# Designing a nanobody against a nuclear transport factor 2 family protein

A loop tryptophan is the landmark of this site on the target, a nuclear transport factor 2 family protein. All three binding loops (CDRs) of the starting nanobody meet it, and nearby lie an aromatic pocket and several acidic residues.

Target sequence: MTIQTTRLSDPAVRAFVAAVNAHDREAFRALLAPGATMADDGDDRNLDQWIDQEIFSSNGHMEVDNESNGGRALIARYRNDTWGEMRTRWDFTVDEDGRIARFETGQA

Starting nanobody: QLQLVESGGGLVQAGGSMRLSCAASGSIINKIIGWHRQAPGKQRELVAAIFNNGTKYDDSVKGRFTISRDNTKNTVYLQMNSLKVEDTAVYYCANYGSMSLSLEYWGQGTQVTVSS

All structures and binding outcomes here are computational estimates, and none has been measured. Each variant makes one substitution in the running best, initially the starting nanobody. Numbering is sequential along each chain, without an antibody scheme.

## 1. Met99→Phe

Problem: In CDR3, Met99 sits in a target pocket formed by Trp50, Glu54, Tyr78, Thr88, Trp90 and Thr105. How does phenylalanine compare?

Solution: Predicted affinity is about the same, so methionine stays. The ring also reaches target Ile55, but hydrogen bonds are both gained and lost nearby, perhaps balancing out.

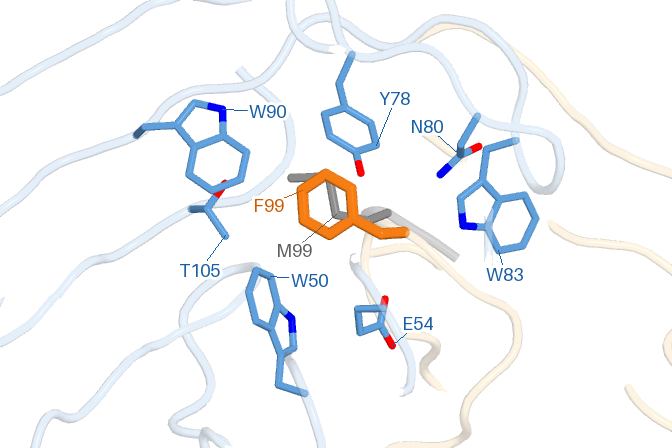
Met99→Phe, with the old side chain gray, the new one orange, and target residues including Trp50, Tyr78 and Trp90 blue. Each close-up shows one of several predicted models, with close polar atoms joined by dashes; some don't hold up in repeat predictions, and the text doesn't count them.

## 2. Glu104→Trp

Problem: Glu104 in CDR3 forms a salt bridge with target Arg45. What does tryptophan do here?

Solution: It is expected to reduce affinity. No reliable binding arrangement emerges, but a bulky ring may suit this charged patch poorly.

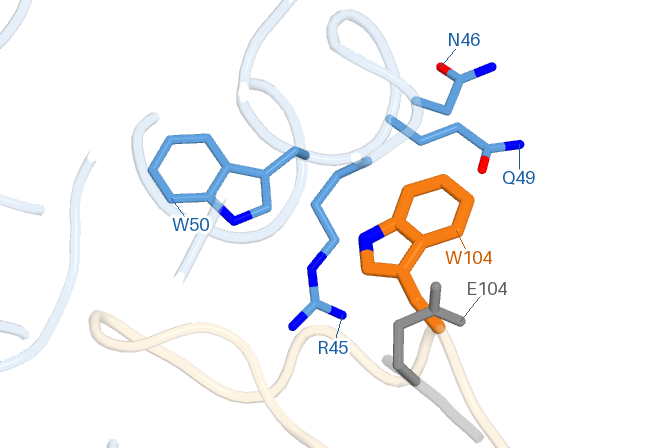
Glu104→Trp with target Arg45, Asn46, Gln49 and Trp50.

## 3. Met99→Ser

Problem: Met99 lies against the target's aromatic pocket walls. What happens with a small, polar serine?

Solution: Reduced affinity is predicted. The nanobody's placement is uncertain, though serine would presumably leave much of the pocket empty.

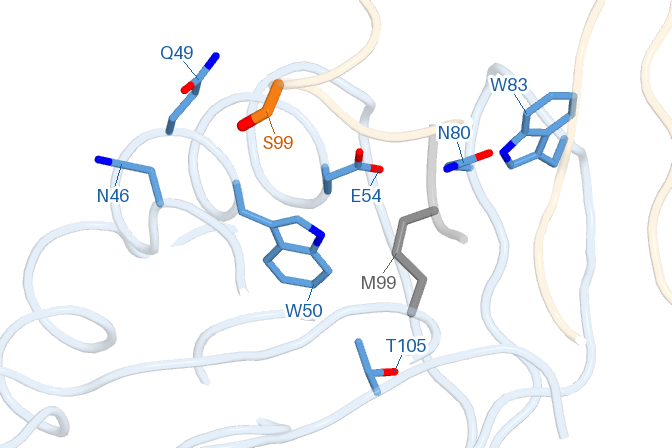
Met99→Ser laid onto the earlier pose, with target Trp50, Glu54 and Asn80.

## 4. Ser100→Leu

Problem: Ser100 in CDR3 hydrogen-bonds to target Glu54 through its hydroxyl, and to target Glu54 and Trp83 through its backbone. How does leucine fare?

Solution: This variant is expected to have reduced affinity. Its contacts cannot be assigned with confidence; losing the hydroxyl and adding nonpolar bulk beside an acid may both matter.

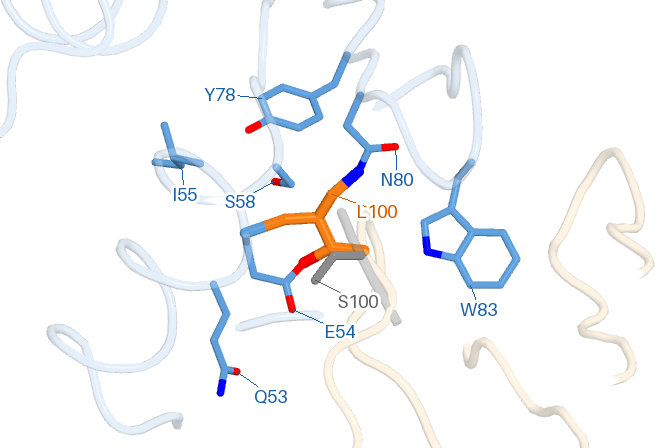
Ser100→Leu with target Gln53, Glu54 and Trp83.

## 5. Ser98→Leu

Problem: Ser98 in CDR3 hydrogen-bonds to Asp40 and touches Gly106, both on target strands. What follows from substituting leucine?

Solution: Leucine is expected to enhance affinity and joins the running best. It rests against target Met86 and Gly106, while its backbone bonds to Asp40, Asn80 and Trp83. Nonpolar packing and the added backbone bonds probably outweigh the lost hydroxyl bond.

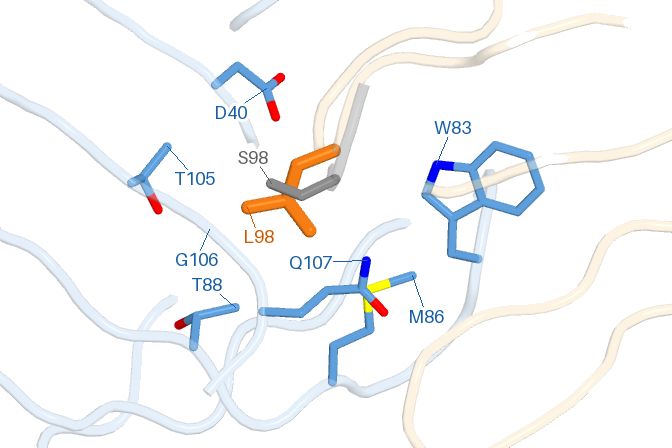
Ser98→Leu with target Asp40, Met86 and Gly106.

## 6. Met99→Leu

Problem: Met99 now touches target Trp50, Tyr78, Trp90 and Thr105. What does a branched leucine change?

Solution: Little change in affinity is expected, and methionine is kept. Leucine contacts target Trp50 and Glu54, and a backbone bond to Asn80 may compensate for its shorter reach.

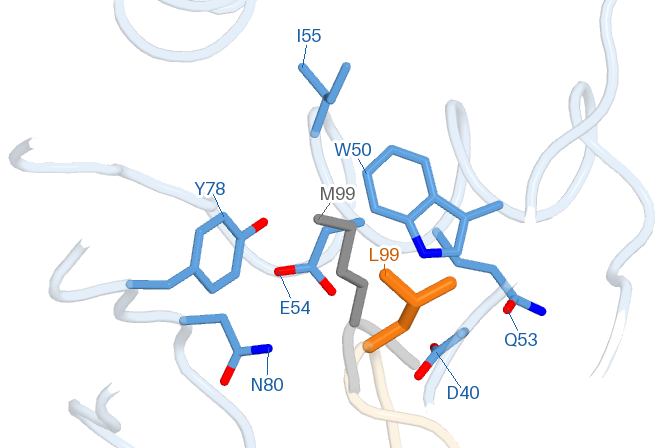
Met99→Leu with target Trp50, Glu54 and Asn80.

## 7. Leu98→Asp

Problem: Leu98 lies against target Met86 and Gly106, its backbone bonded to Asp40, Asn80 and Trp83. What about the similarly shaped aspartate?

Solution: A large reduction in affinity is predicted, with no dependable model of the complex. Aspartate would likely give up nonpolar packing and bring a repelling charge near target Asp40.

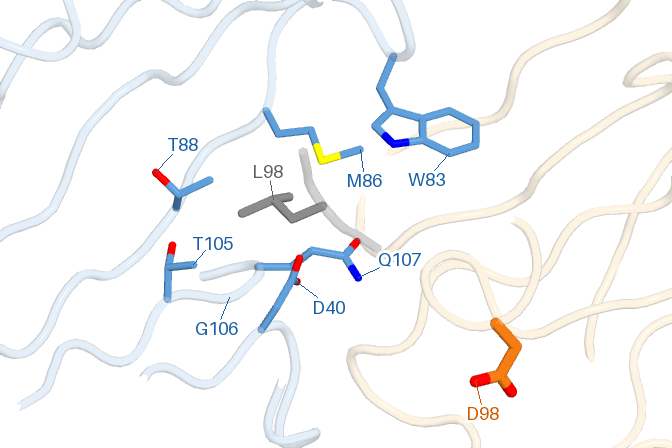
Leu98→Asp laid onto the earlier pose, with target Asp40, Met86 and Gly106.

## 8. Met99→Phe

Problem: Met99 still contacts target Trp50, Tyr78, Trp90 and Thr105. How does phenylalanine compare now that its neighbor is Leu98?

Solution: Enhanced affinity is expected, and Phe99 is carried forward. The ring keeps those contacts and adds target Asp40, Glu54 and Ile55. The same substitution was neutral beside Ser98, so Leu98 may seat the loop in a way that rewards a fuller pocket.

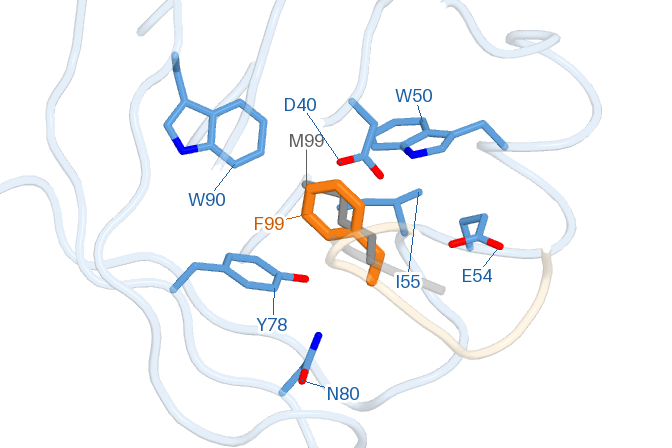
Met99→Phe with target Trp50, Ile55, Tyr78 and Trp90.

## 9. Leu98→Gln

Problem: The Leu98 side chain now meets target Asp40, Asp41 and Gly106. How does polar, uncharged glutamine fare?

Solution: Glutamine is expected to reduce affinity sharply. The binding geometry is unresolved, but the result suggests that this position favors nonpolar packing, beyond simply avoiding negative charge.

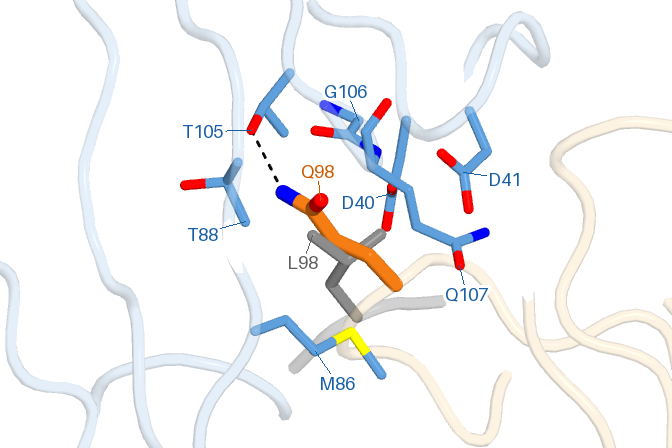
Leu98→Gln with target Asp40, Asp41 and Gly106.

## 10. Phe99→His

Problem: Phe99 touches target Asp40, Trp50, Glu54, Ile55, Tyr78, Trp90 and Thr105. What does histidine's ring do in its place?

Solution: Predicted affinity falls steeply. Histidine retains target Trp50, Glu54, Tyr78 and Trp90 but loses the rest. Its smaller ring is probably too polar for this largely hydrophobic pocket.

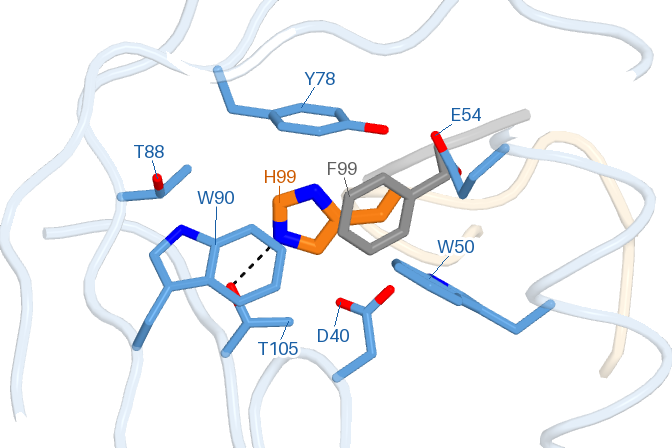
Phe99→His with target Trp50, Glu54, Tyr78 and Trp90.

## 11. Lys31→Tyr

Problem: In CDR1, Lys31 forms a salt bridge with target Asp43 and bonds to the Asp41 backbone. What is the effect of tyrosine?

Solution: The substitution is expected to reduce affinity greatly. Although the variant cannot be placed reliably, the likely cost is losing a positive charge that complements this acidic target loop.

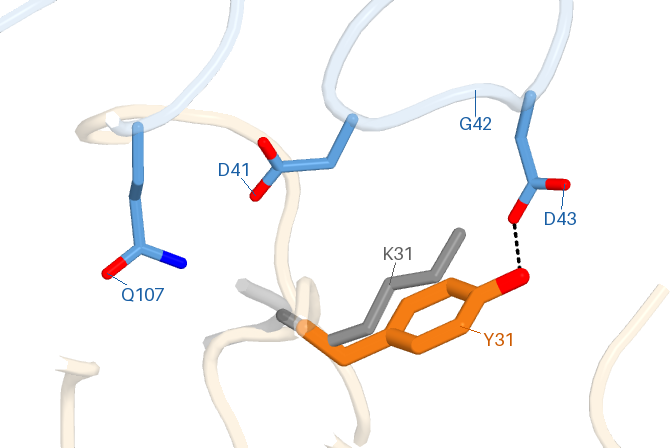
Lys31→Tyr with target Asp41, Gly42 and Asp43.

## 12. Ser100→Asp

Problem: Ser100 bonds to target Glu54 through both side chain and backbone. What happens with aspartate?

Solution: Affinity is expected to hold roughly steady, and serine remains. Aspartate touches target Glu54 without either hydrogen bond. The contacts do not explain why adjacent acids are tolerated, though being small and polar may help.

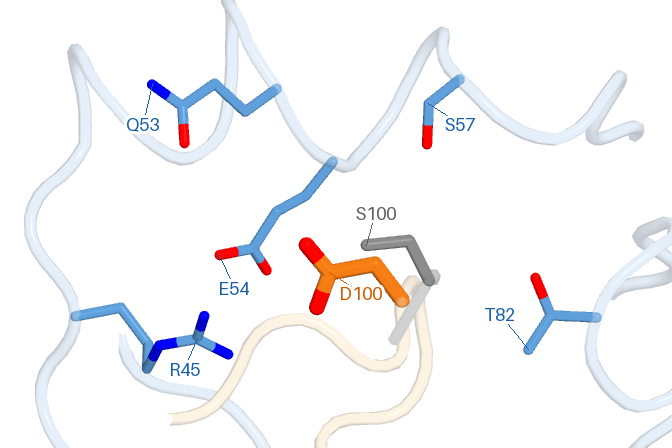
Ser100→Asp with target Arg45, Gln53 and Glu54.

## 13. Glu104→Lys

Problem: Glu104 now only grazes target Arg45. What does reversing its charge do?

Solution: The reversal is expected to enhance affinity, giving a new running best. Lys104 forms salt bridges with target Asp40 and Asp43 and bonds to the Asp40 backbone. These gains apparently outweigh the like charge of target Arg45 and the loss of some backbone bonds from nanobody Leu98.

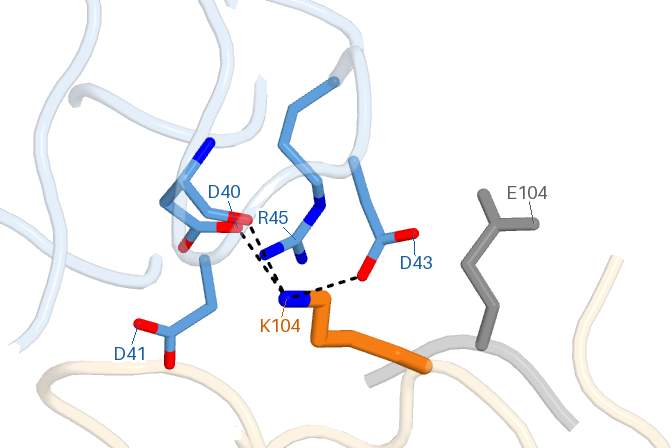
Glu104→Lys with target Asp40, Asp41, Asp43 and Arg45.

## 14. Ser100→Ile

Problem: Ser100 now hydrogen-bonds to Glu54 and the Gln53 backbone on a target helix. How does isoleucine compare?

Solution: Much lower affinity is predicted. Isoleucine keeps the backbone bond to target Glu54 and touches Ser58, but nonpolar bulk seems a poor exchange for the hydroxyl's bonds.

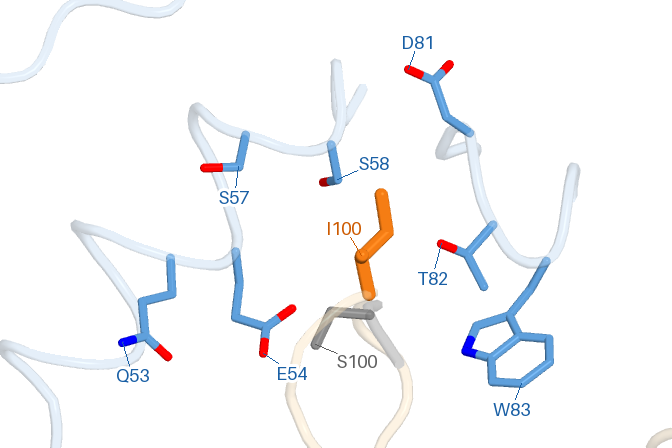
Ser100→Ile with target Gln53, Glu54 and Ser58.

## 15. Phe99→Val

Problem: Phe99 sits among target Trp50, Glu54, Ile55, Tyr78, Thr88 and Trp90. What about valine, another hydrophobic residue?

Solution: Valine is expected to reduce affinity substantially. Its packing is confined to target Glu54 and Tyr78, suggesting that it is too short to fill the pocket.

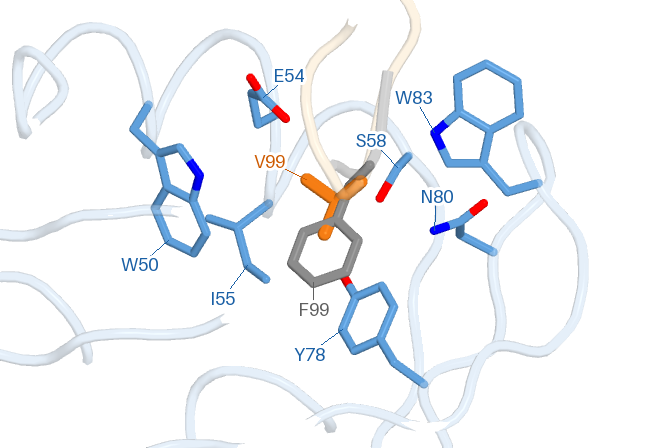
Phe99→Val with target Trp50, Glu54, Ile55 and Tyr78.

## 16. Ser100→Tyr

Problem: The Ser100 hydroxyl bonds to target Gln53 and Glu54. What happens with tyrosine, which carries its hydroxyl on a ring?

Solution: A large drop in affinity is expected. Tyrosine lies against target Gln49, Trp50 and Gln53 without serine's side-chain bonds, and nanobody Phe99 loses its backbone bonds to the target. The bulk may displace the loop.

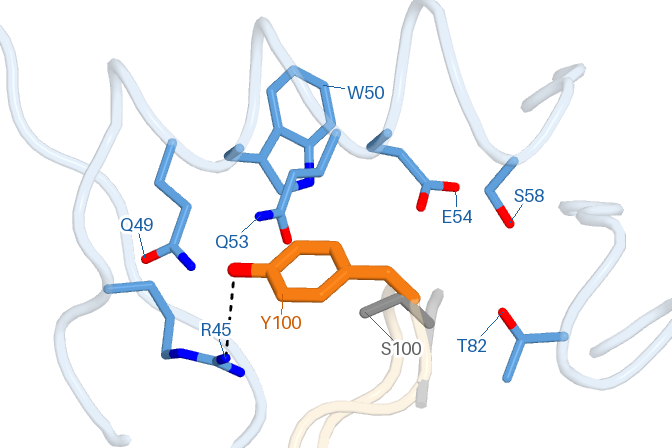
Ser100→Tyr with target Gln49, Trp50, Gln53 and Glu54.

## 17. Ala49→Val

Problem: Ala49 in CDR2 touches Trp83, the target's loop tryptophan. What does the larger valine change?

Solution: Predicted affinity is essentially unchanged, so alanine stays. Valine meets the same tryptophan, and its extra bulk appears to add little.

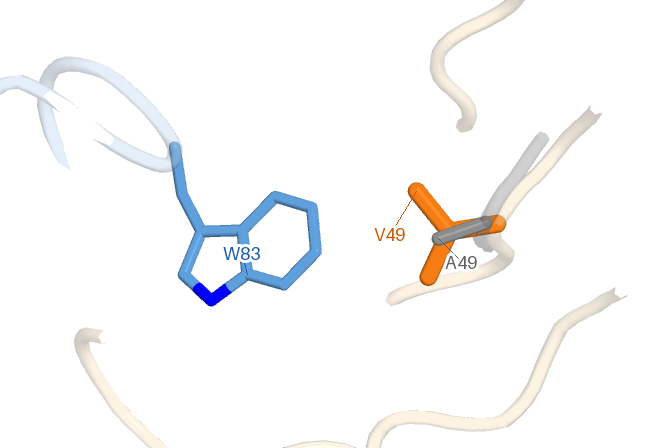
Ala49→Val with target Trp83.

## What this target wants from a binder

The best design overall carries Ser98→Leu/Met99→Phe/Glu104→Lys. Its interface is confidently modelled, and the substitutions together are expected to enhance affinity greatly over the start.

Final nanobody: QLQLVESGGGLVQAGGSMRLSCAASGSIINKIIGWHRQAPGKQRELVAAIFNNGTKYDDSVKGRFTISRDNTKNTVYLQMNSLKVEDTAVYYCANYGLFSLSLKYWGQGTQVTVSS

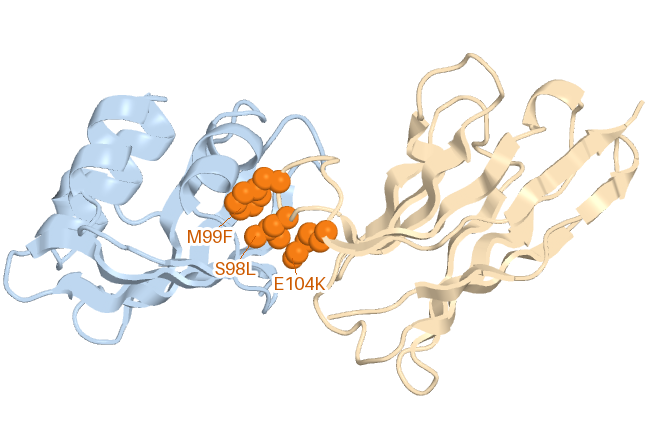
The whole final complex, with the target pale blue, the nanobody pale orange, and Ser98→Leu/Met99→Phe/Glu104→Lys as orange spheres.

The predictions favor a hydrophobic pair in CDR3: Leu98 against the target strands near Gly106, and Phe99 in the pocket lined by target Trp50, Tyr78 and Trp90. Phenylalanine's advantage over methionine appears only with Leu98 present. Beside them, position 100 suits a small polar residue, serine or aspartate, facing target Glu54.

They also favor lysines at nanobody positions 31 and 104, opposite the target's acidic stretch of Asp40, Asp41 and Asp43. Target Trp83 is enclosed by nanobody residues including Ile32, Ala49, Phe51, Tyr96 and Leu101; of these, only position 49 is varied, and it accepts alanine or valine.

The predictions disfavor aspartate or glutamine at nanobody position 98, short or polar side chains at 99, bulky hydrophobic or aromatic ones at 100, and large aromatic rings in place of the charges at 31 and 104.